Target, a DUF721 domain-containing protein from Burkholderiales: MSEGLARLGWLLQESNRRLALVSPCLPGALKRFVQAGTLDEDGWTLLASNAAVAAKLRQLHPRLEQMLVEAGLQPSRVRIKVLSPRA

Starting nanobody, numbered sequentially rather than by an antibody scheme: EVQLVESGGGLVQAGGSLRLFCAASGFTFDDYWAAWLRQAPGKRREWVALIWAGGETQYADSVKDRFTISRDNAKNTVSLQMNSLKPEDTAIYFCARGRNVSDILWGQGTQVTVSS

The site combined a leucine-rich helical stretch of the target (Gly4 to Asn16) with strands bearing Gln35, Gly37, Thr38, Leu39, Thr45, Leu47 and Lys81, and nearby loops. The binder met the helix mainly through framework residues Leu37 and Trp47 and CDR residues Trp33, Leu50 and Val101, while CDR2 reached the strands. All structures and outcomes were computed predictions, not measurements.

In round 1, Trp52Met and Gly54Ala in CDR2 gave what was predicted to be a much worse binder. Trp52 had bridged the target's helix (Leu12, Ser15) and its Ala36 to Thr38 stretch, while Gly54 only grazed target Leu47 and Leu83. The variant had no reliable pose, and the two swaps' effects could not be separated.

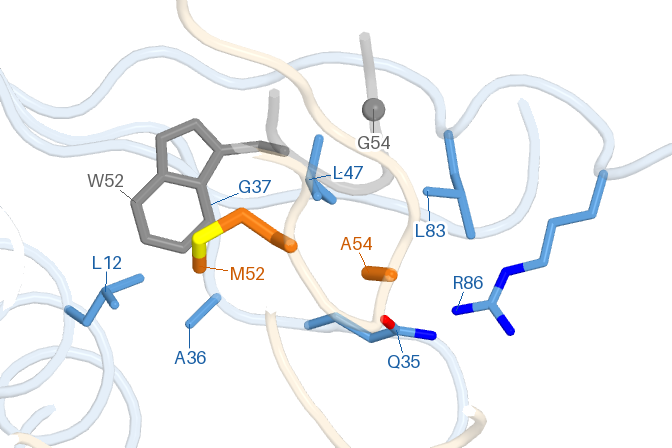
Trp52Met and Gly54Ala near target Leu12, Gly37 and Leu47, with old side chains gray, new ones orange and target residues blue. Throughout, dashed lines are the polar contacts of just the one model drawn; the description keeps to bonds found in a majority of the models.

Under Trp52Leu alone, in round 2, the predicted affinity fell sharply, and again no dependable pose emerged. Leucine is hydrophobic too, so the inference was that spanning helix and strand required the broad, flat indole ring.

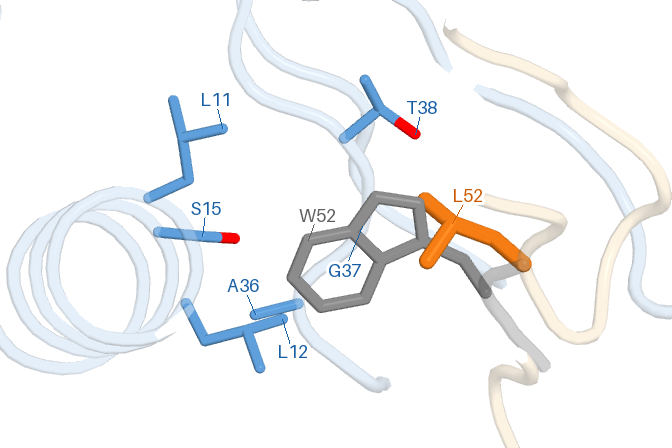
Trp52Leu with target Leu12, Ser15, Gly37 and Thr38.

Round 3 gave reason to expect that Gly54Glu made binding much stronger. Where glycine had offered no side chain, the binder's Glu54 hydrogen-bonded to both the backbone and side chain of target Thr38 and packed on target Leu47. Binder Glu56 gave up its own Thr38 bond, and Trp52 traded target Ala36 for Leu11. A carboxylate anchored on the strand probably explained the gain, and this design became the running best.

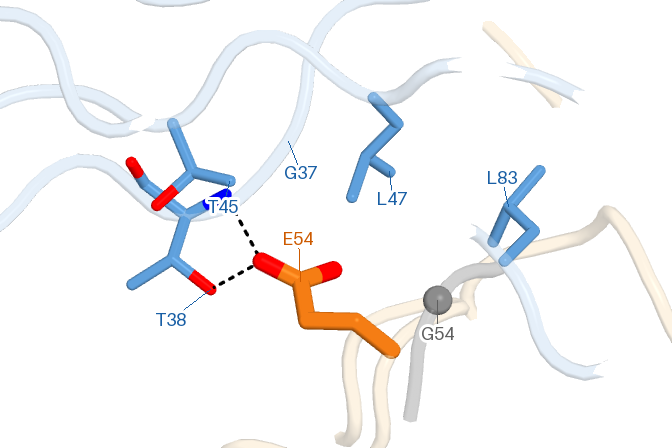
Gly54Glu with target Thr38, Thr45 and Leu47.

With Glu54Asp, Glu56Gly and Gln58Asn engineered into CDR2 in round 4, the target was predicted to find the binder a tighter partner. The shorter Asp54 kept both Thr38 bonds and added packing on target Thr45. Gly56 surrendered a salt bridge to target Lys81 but bonded to Thr38 through its backbone. Asn58, like the glutamine, touched target Leu11 and bonded to the Leu39 backbone. Shorter side chains may have seated the loop more snugly, and all three were carried forward.

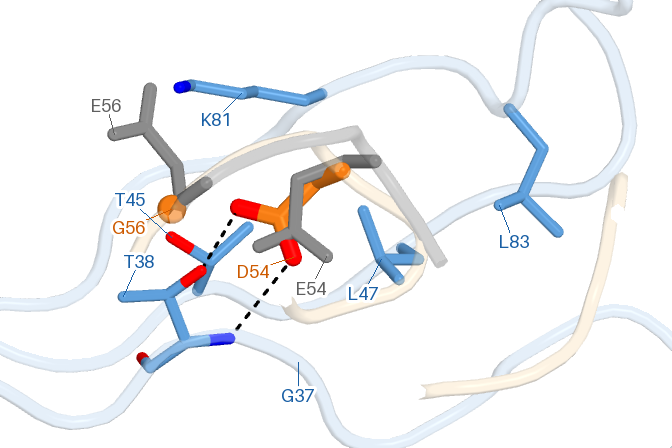
Glu54Asp and Glu56Gly with target Thr38, Thr45, Leu47 and Lys81.

Round 5, Trp52Ser, yielded a far poorer predicted binder with no trustworthy pose. A small polar side chain presumably could not cover the surface that tryptophan had occupied across target Leu11, Leu12, Ser15, Gly37 and Thr38.

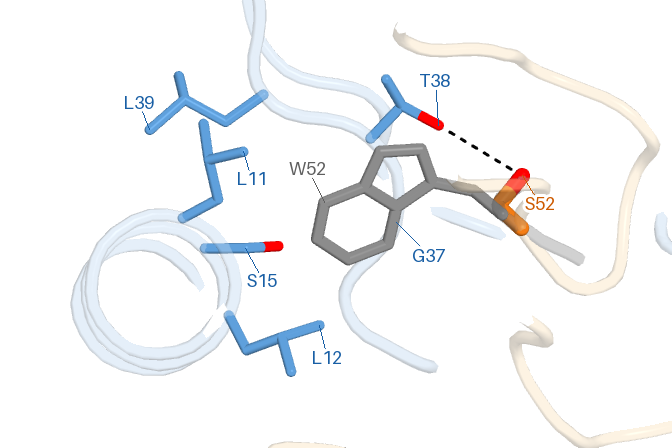
Trp52Ser with target Leu11, Leu12, Ser15 and Thr38.

Under Asp31Thr, Ala53Met and Asp54Thr, in round 6, the modelled affinity dropped steeply, and the complex could not be placed reliably. Binder Asp31 had bonded to target Gln35 through its backbone, and Ala53 had made only glancing contacts. Losing the carboxylate at Thr38 was a plausible cause, though the bulkier methionine might also have crowded the strands.

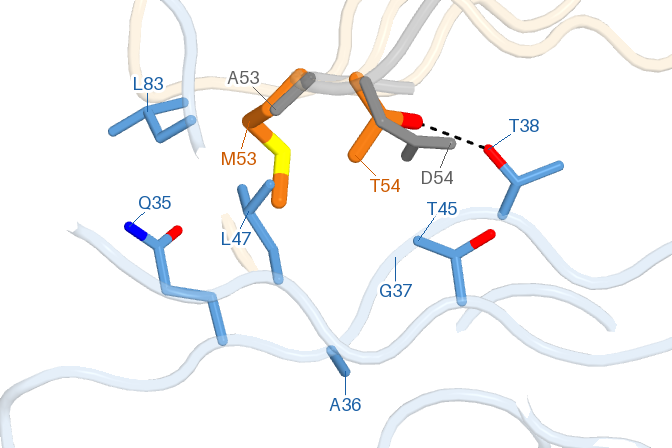
Asp54Thr and Ala53Met with target Gln35, Thr38 and Leu47.

In round 7, Asp31Gly and Ala53Pro were expected to make binding neither stronger nor weaker. Gly31, in CDR1, kept the backbone bond to target Gln35, which needed no side chain. Pro53 packed on target Leu47 and binder Arg44 reached target Ser2, without evident benefit. Neither swap was retained.

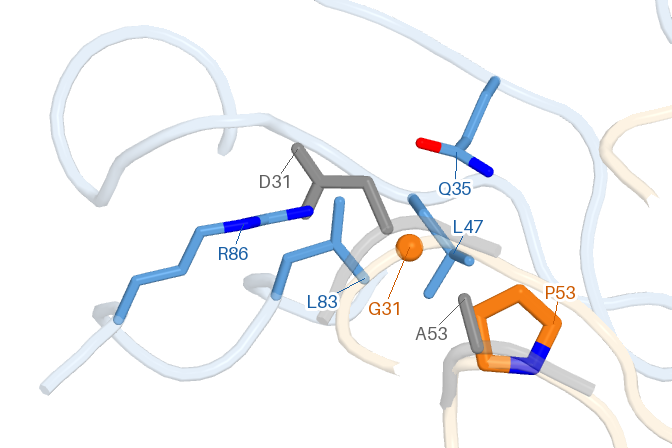
Asp31Gly and Ala53Pro with target Gln35, Leu47 and Leu83.

With Asn100Arg built into CDR3 in round 8, the binder was predicted to remain an essentially unchanged partner. Asn100 had rested against target Asn16, whereas arginine found no stable contact. Elsewhere, binder Asp30 formed a salt bridge with target Arg86, and the backbone of binder Asn73 bonded to the same residue. These peripheral changes may have offset each other or mattered little, and the running best stood.

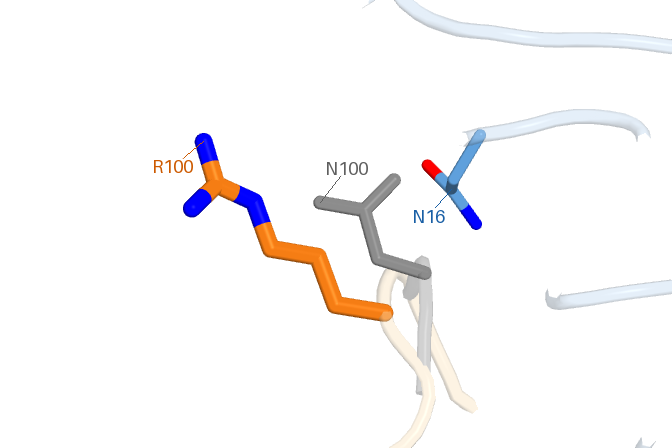
Asn100Arg with target Asn16.

Round 9 combined Asp30Glu, Leu50Tyr and Asp54Asn, giving a much worse predicted binder without a credible pose. Binder Asp30 had lain at the margin, but Leu50 had packed on target Leu8 and Leu11, where tyrosine might not fit. Asparagine preserved the shape of Asp54 while removing its charge. Either of the latter changes could have been responsible.

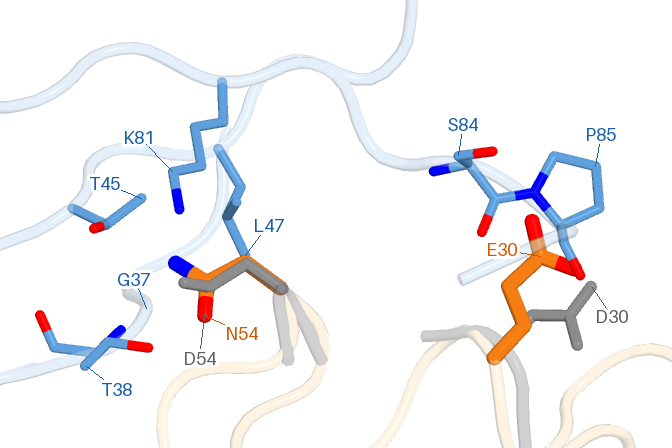
Asp54Asn and Asp30Glu, laid onto the earlier design's pose, with target Thr38, Lys81 and Pro85.

Under Asp31Tyr, Leu50Phe and Asp54Arg, in round 10, the computed affinity moved far downward, and no pose was convincing. An aromatic ring again replaced the leucine facing the target's helix, and a long cation replaced the acid bonded to Thr38. Both were plausible liabilities, and a cost from Tyr31 could not be excluded.

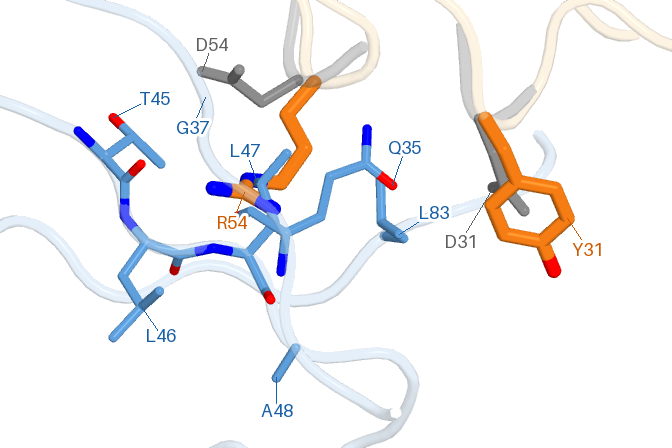
Asp54Arg and Asp31Tyr, laid onto the earlier design's pose, with target Gln35, Thr45 and Leu47.

Round 11 gave grounds to expect that Asp30Thr and Asp31Gly in CDR1 strengthened binding. Thr30 packed on target Leu83, which aspartate had only brushed, and Gly31 maintained the backbone bond to target Gln35. Threonine's methyl group probably suited the leucine better than a charge did, although neither swap was tried alone. The pair entered the running best, in which binder Asp54 also formed a salt bridge with target Lys81.

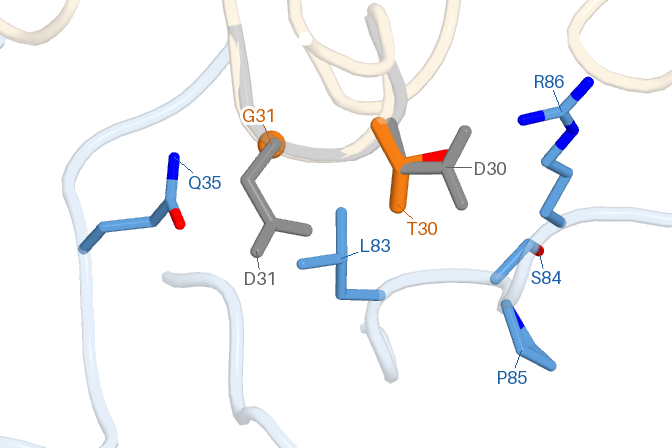
Asp31Gly and Asp30Thr with target Gln35, Leu83 and Arg86.

When Thr30Asp and Asp54Gly were introduced in round 12, the target was predicted to find the binder a far looser partner. Restoring these starting residues removed the packing of position 30 on target Leu83, along with the bonds of position 54 to Thr38 and Lys81. Binder Gly56 lost its Thr38 bond too, suggesting that Asp54 had helped hold the neighbouring backbone in place.

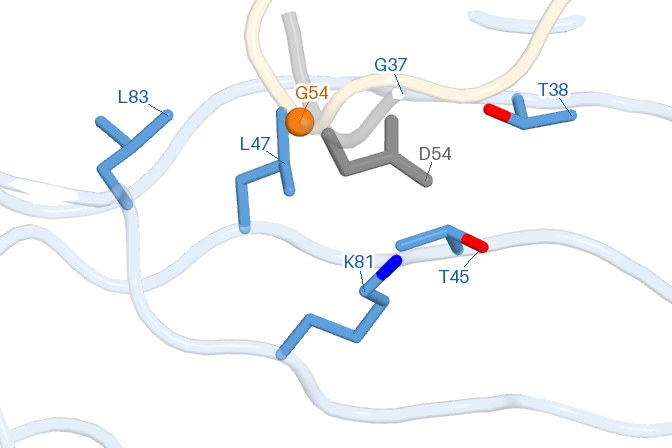
Asp54Gly with target Thr38, Thr45, Leu47 and Lys81.

Round 13, Trp52Thr with Asp54Ser, produced a much weaker predicted binder whose pose was uncertain. Small hydroxyl-bearing residues apparently could not stand in for the ring across the target's helix and the charged anchor at Thr38 and Lys81.

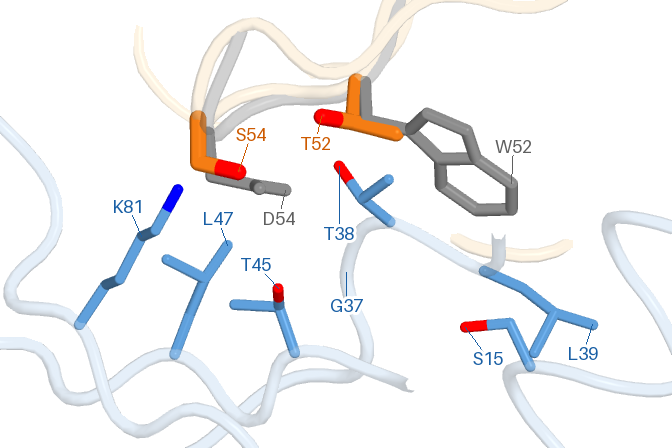
Trp52Thr and Asp54Ser, laid onto the earlier design's pose, with target Ser15, Thr38 and Lys81.

Under Asp54Leu and Val101Phe, in round 14, the predicted affinity declined steeply. Leu54 packed on target Leu47, Lys81 and Leu83 but could form neither the hydrogen bonds nor the salt bridge, and the bond from binder Gly56 to Thr38 vanished again. Phe101 touched target Leu12 and Gln13, as valine had. The likelier explanation was that hydrophobic packing could not replace the polar network.

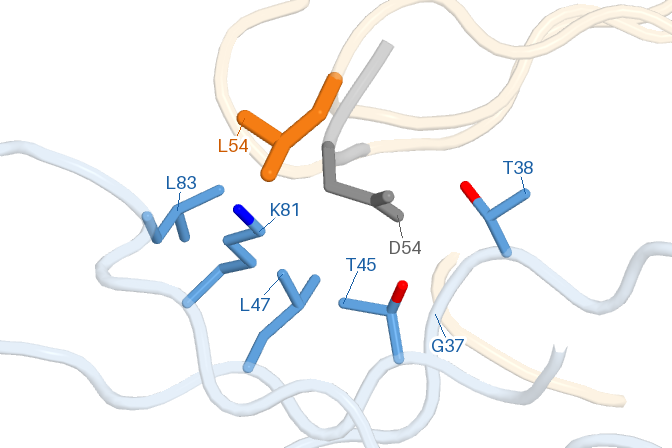
Asp54Leu with target Thr38, Leu47, Lys81 and Leu83.

In round 15, Gly31Asp, Gly56Asp and Val101Lys were expected to make binding weaker. Asp31 kept the bond to target Gln35, and Asp56 exchanged a backbone bond to Thr38 for packing there and a salt bridge with Lys81. Lys101 left target Leu12 and Gln13 and barely reached Asn16. The pose shifted, with binder Trp47 moving from target Arg7 and Leu11 to Gly9 and Leu12, and binder Leu37 leaving target Leu5. A charge beside the hydrophobic helix may have prompted this, though no swap was isolated.

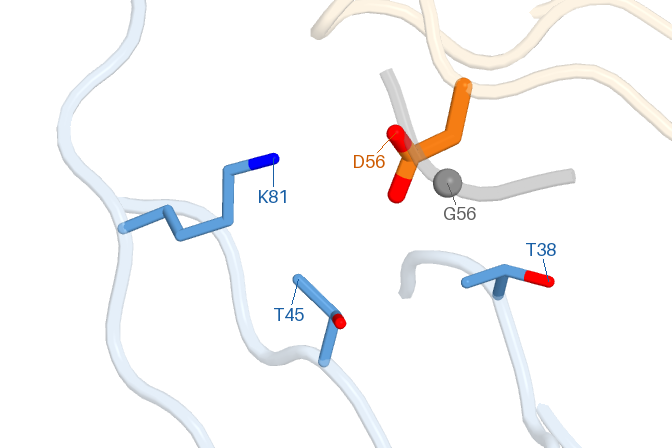
Gly56Asp with target Thr38, Thr45 and Lys81.

With Asp54Arg alone, in round 16, the binder was predicted to be a far looser partner, and no reliable pose remained. Arginine cannot accept the hydrogen bonds that aspartate had, and it would bring positive charge near target Lys81. This swap could by itself have accounted for the round 10 result.

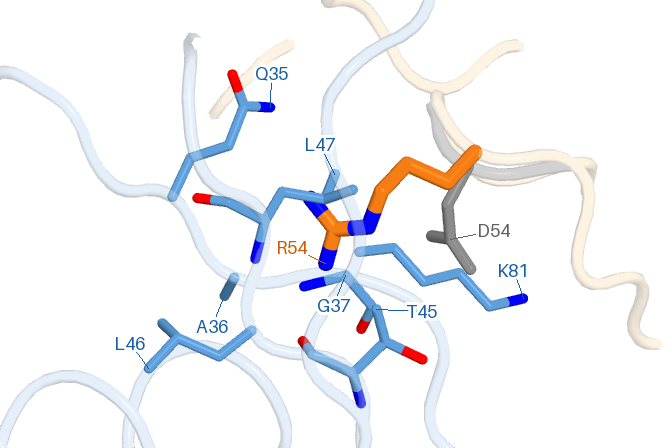
Asp54Arg, laid onto the earlier design's pose, with target Thr45, Leu47 and Lys81.

The best design overall came from round 11 and carried Asp30Thr, Asp31Gly, Gly54Asp, Glu56Gly and Gln58Asn. It had a confidently modelled interface and was predicted to bind far better than the starting nanobody.

Final sequence: EVQLVESGGGLVQAGGSLRLFCAASGFTFTGYWAAWLRQAPGKRREWVALIWADGGTNYADSVKDRFTISRDNAKNTVSLQMNSLKPEDTAIYFCARGRNVSDILWGQGTQVTVSS

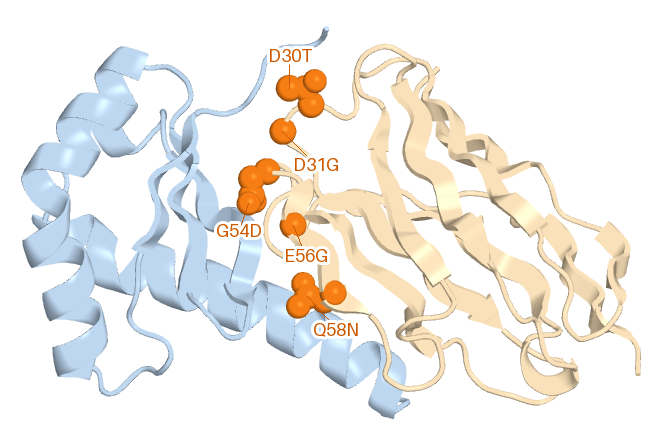
The whole final complex, with the target pale blue, the binder pale orange and side chains that differ from the start as orange spheres.

Above all, the predictions favored two features of CDR2: tryptophan at binder position 52, spanning the target's helix and strand, and an acid at 54, bonding to target Thr38 near Lys81. Every variant that replaced that tryptophan or removed the acid fared far worse. Aspartate at 54 was preferred in the company of Gly56 and Asn58, which bonded to target Thr38 and the Leu39 backbone.

Around this core, the favored design covered the target's helical leucines with binder Trp33, Leu37, Trp47, Leu50 and Val101, and paired binder Asp61 with target Arg7. In CDR1 it placed threonine at 30 against target Leu83 and glycine at 31, whose backbone supplied the bond to Gln35. The predictions argued most clearly against smaller residues at binder position 52 and positive or neutral ones at 54. Aromatics at 50 and lysine at 101 were also suspect, although they appeared only alongside other swaps.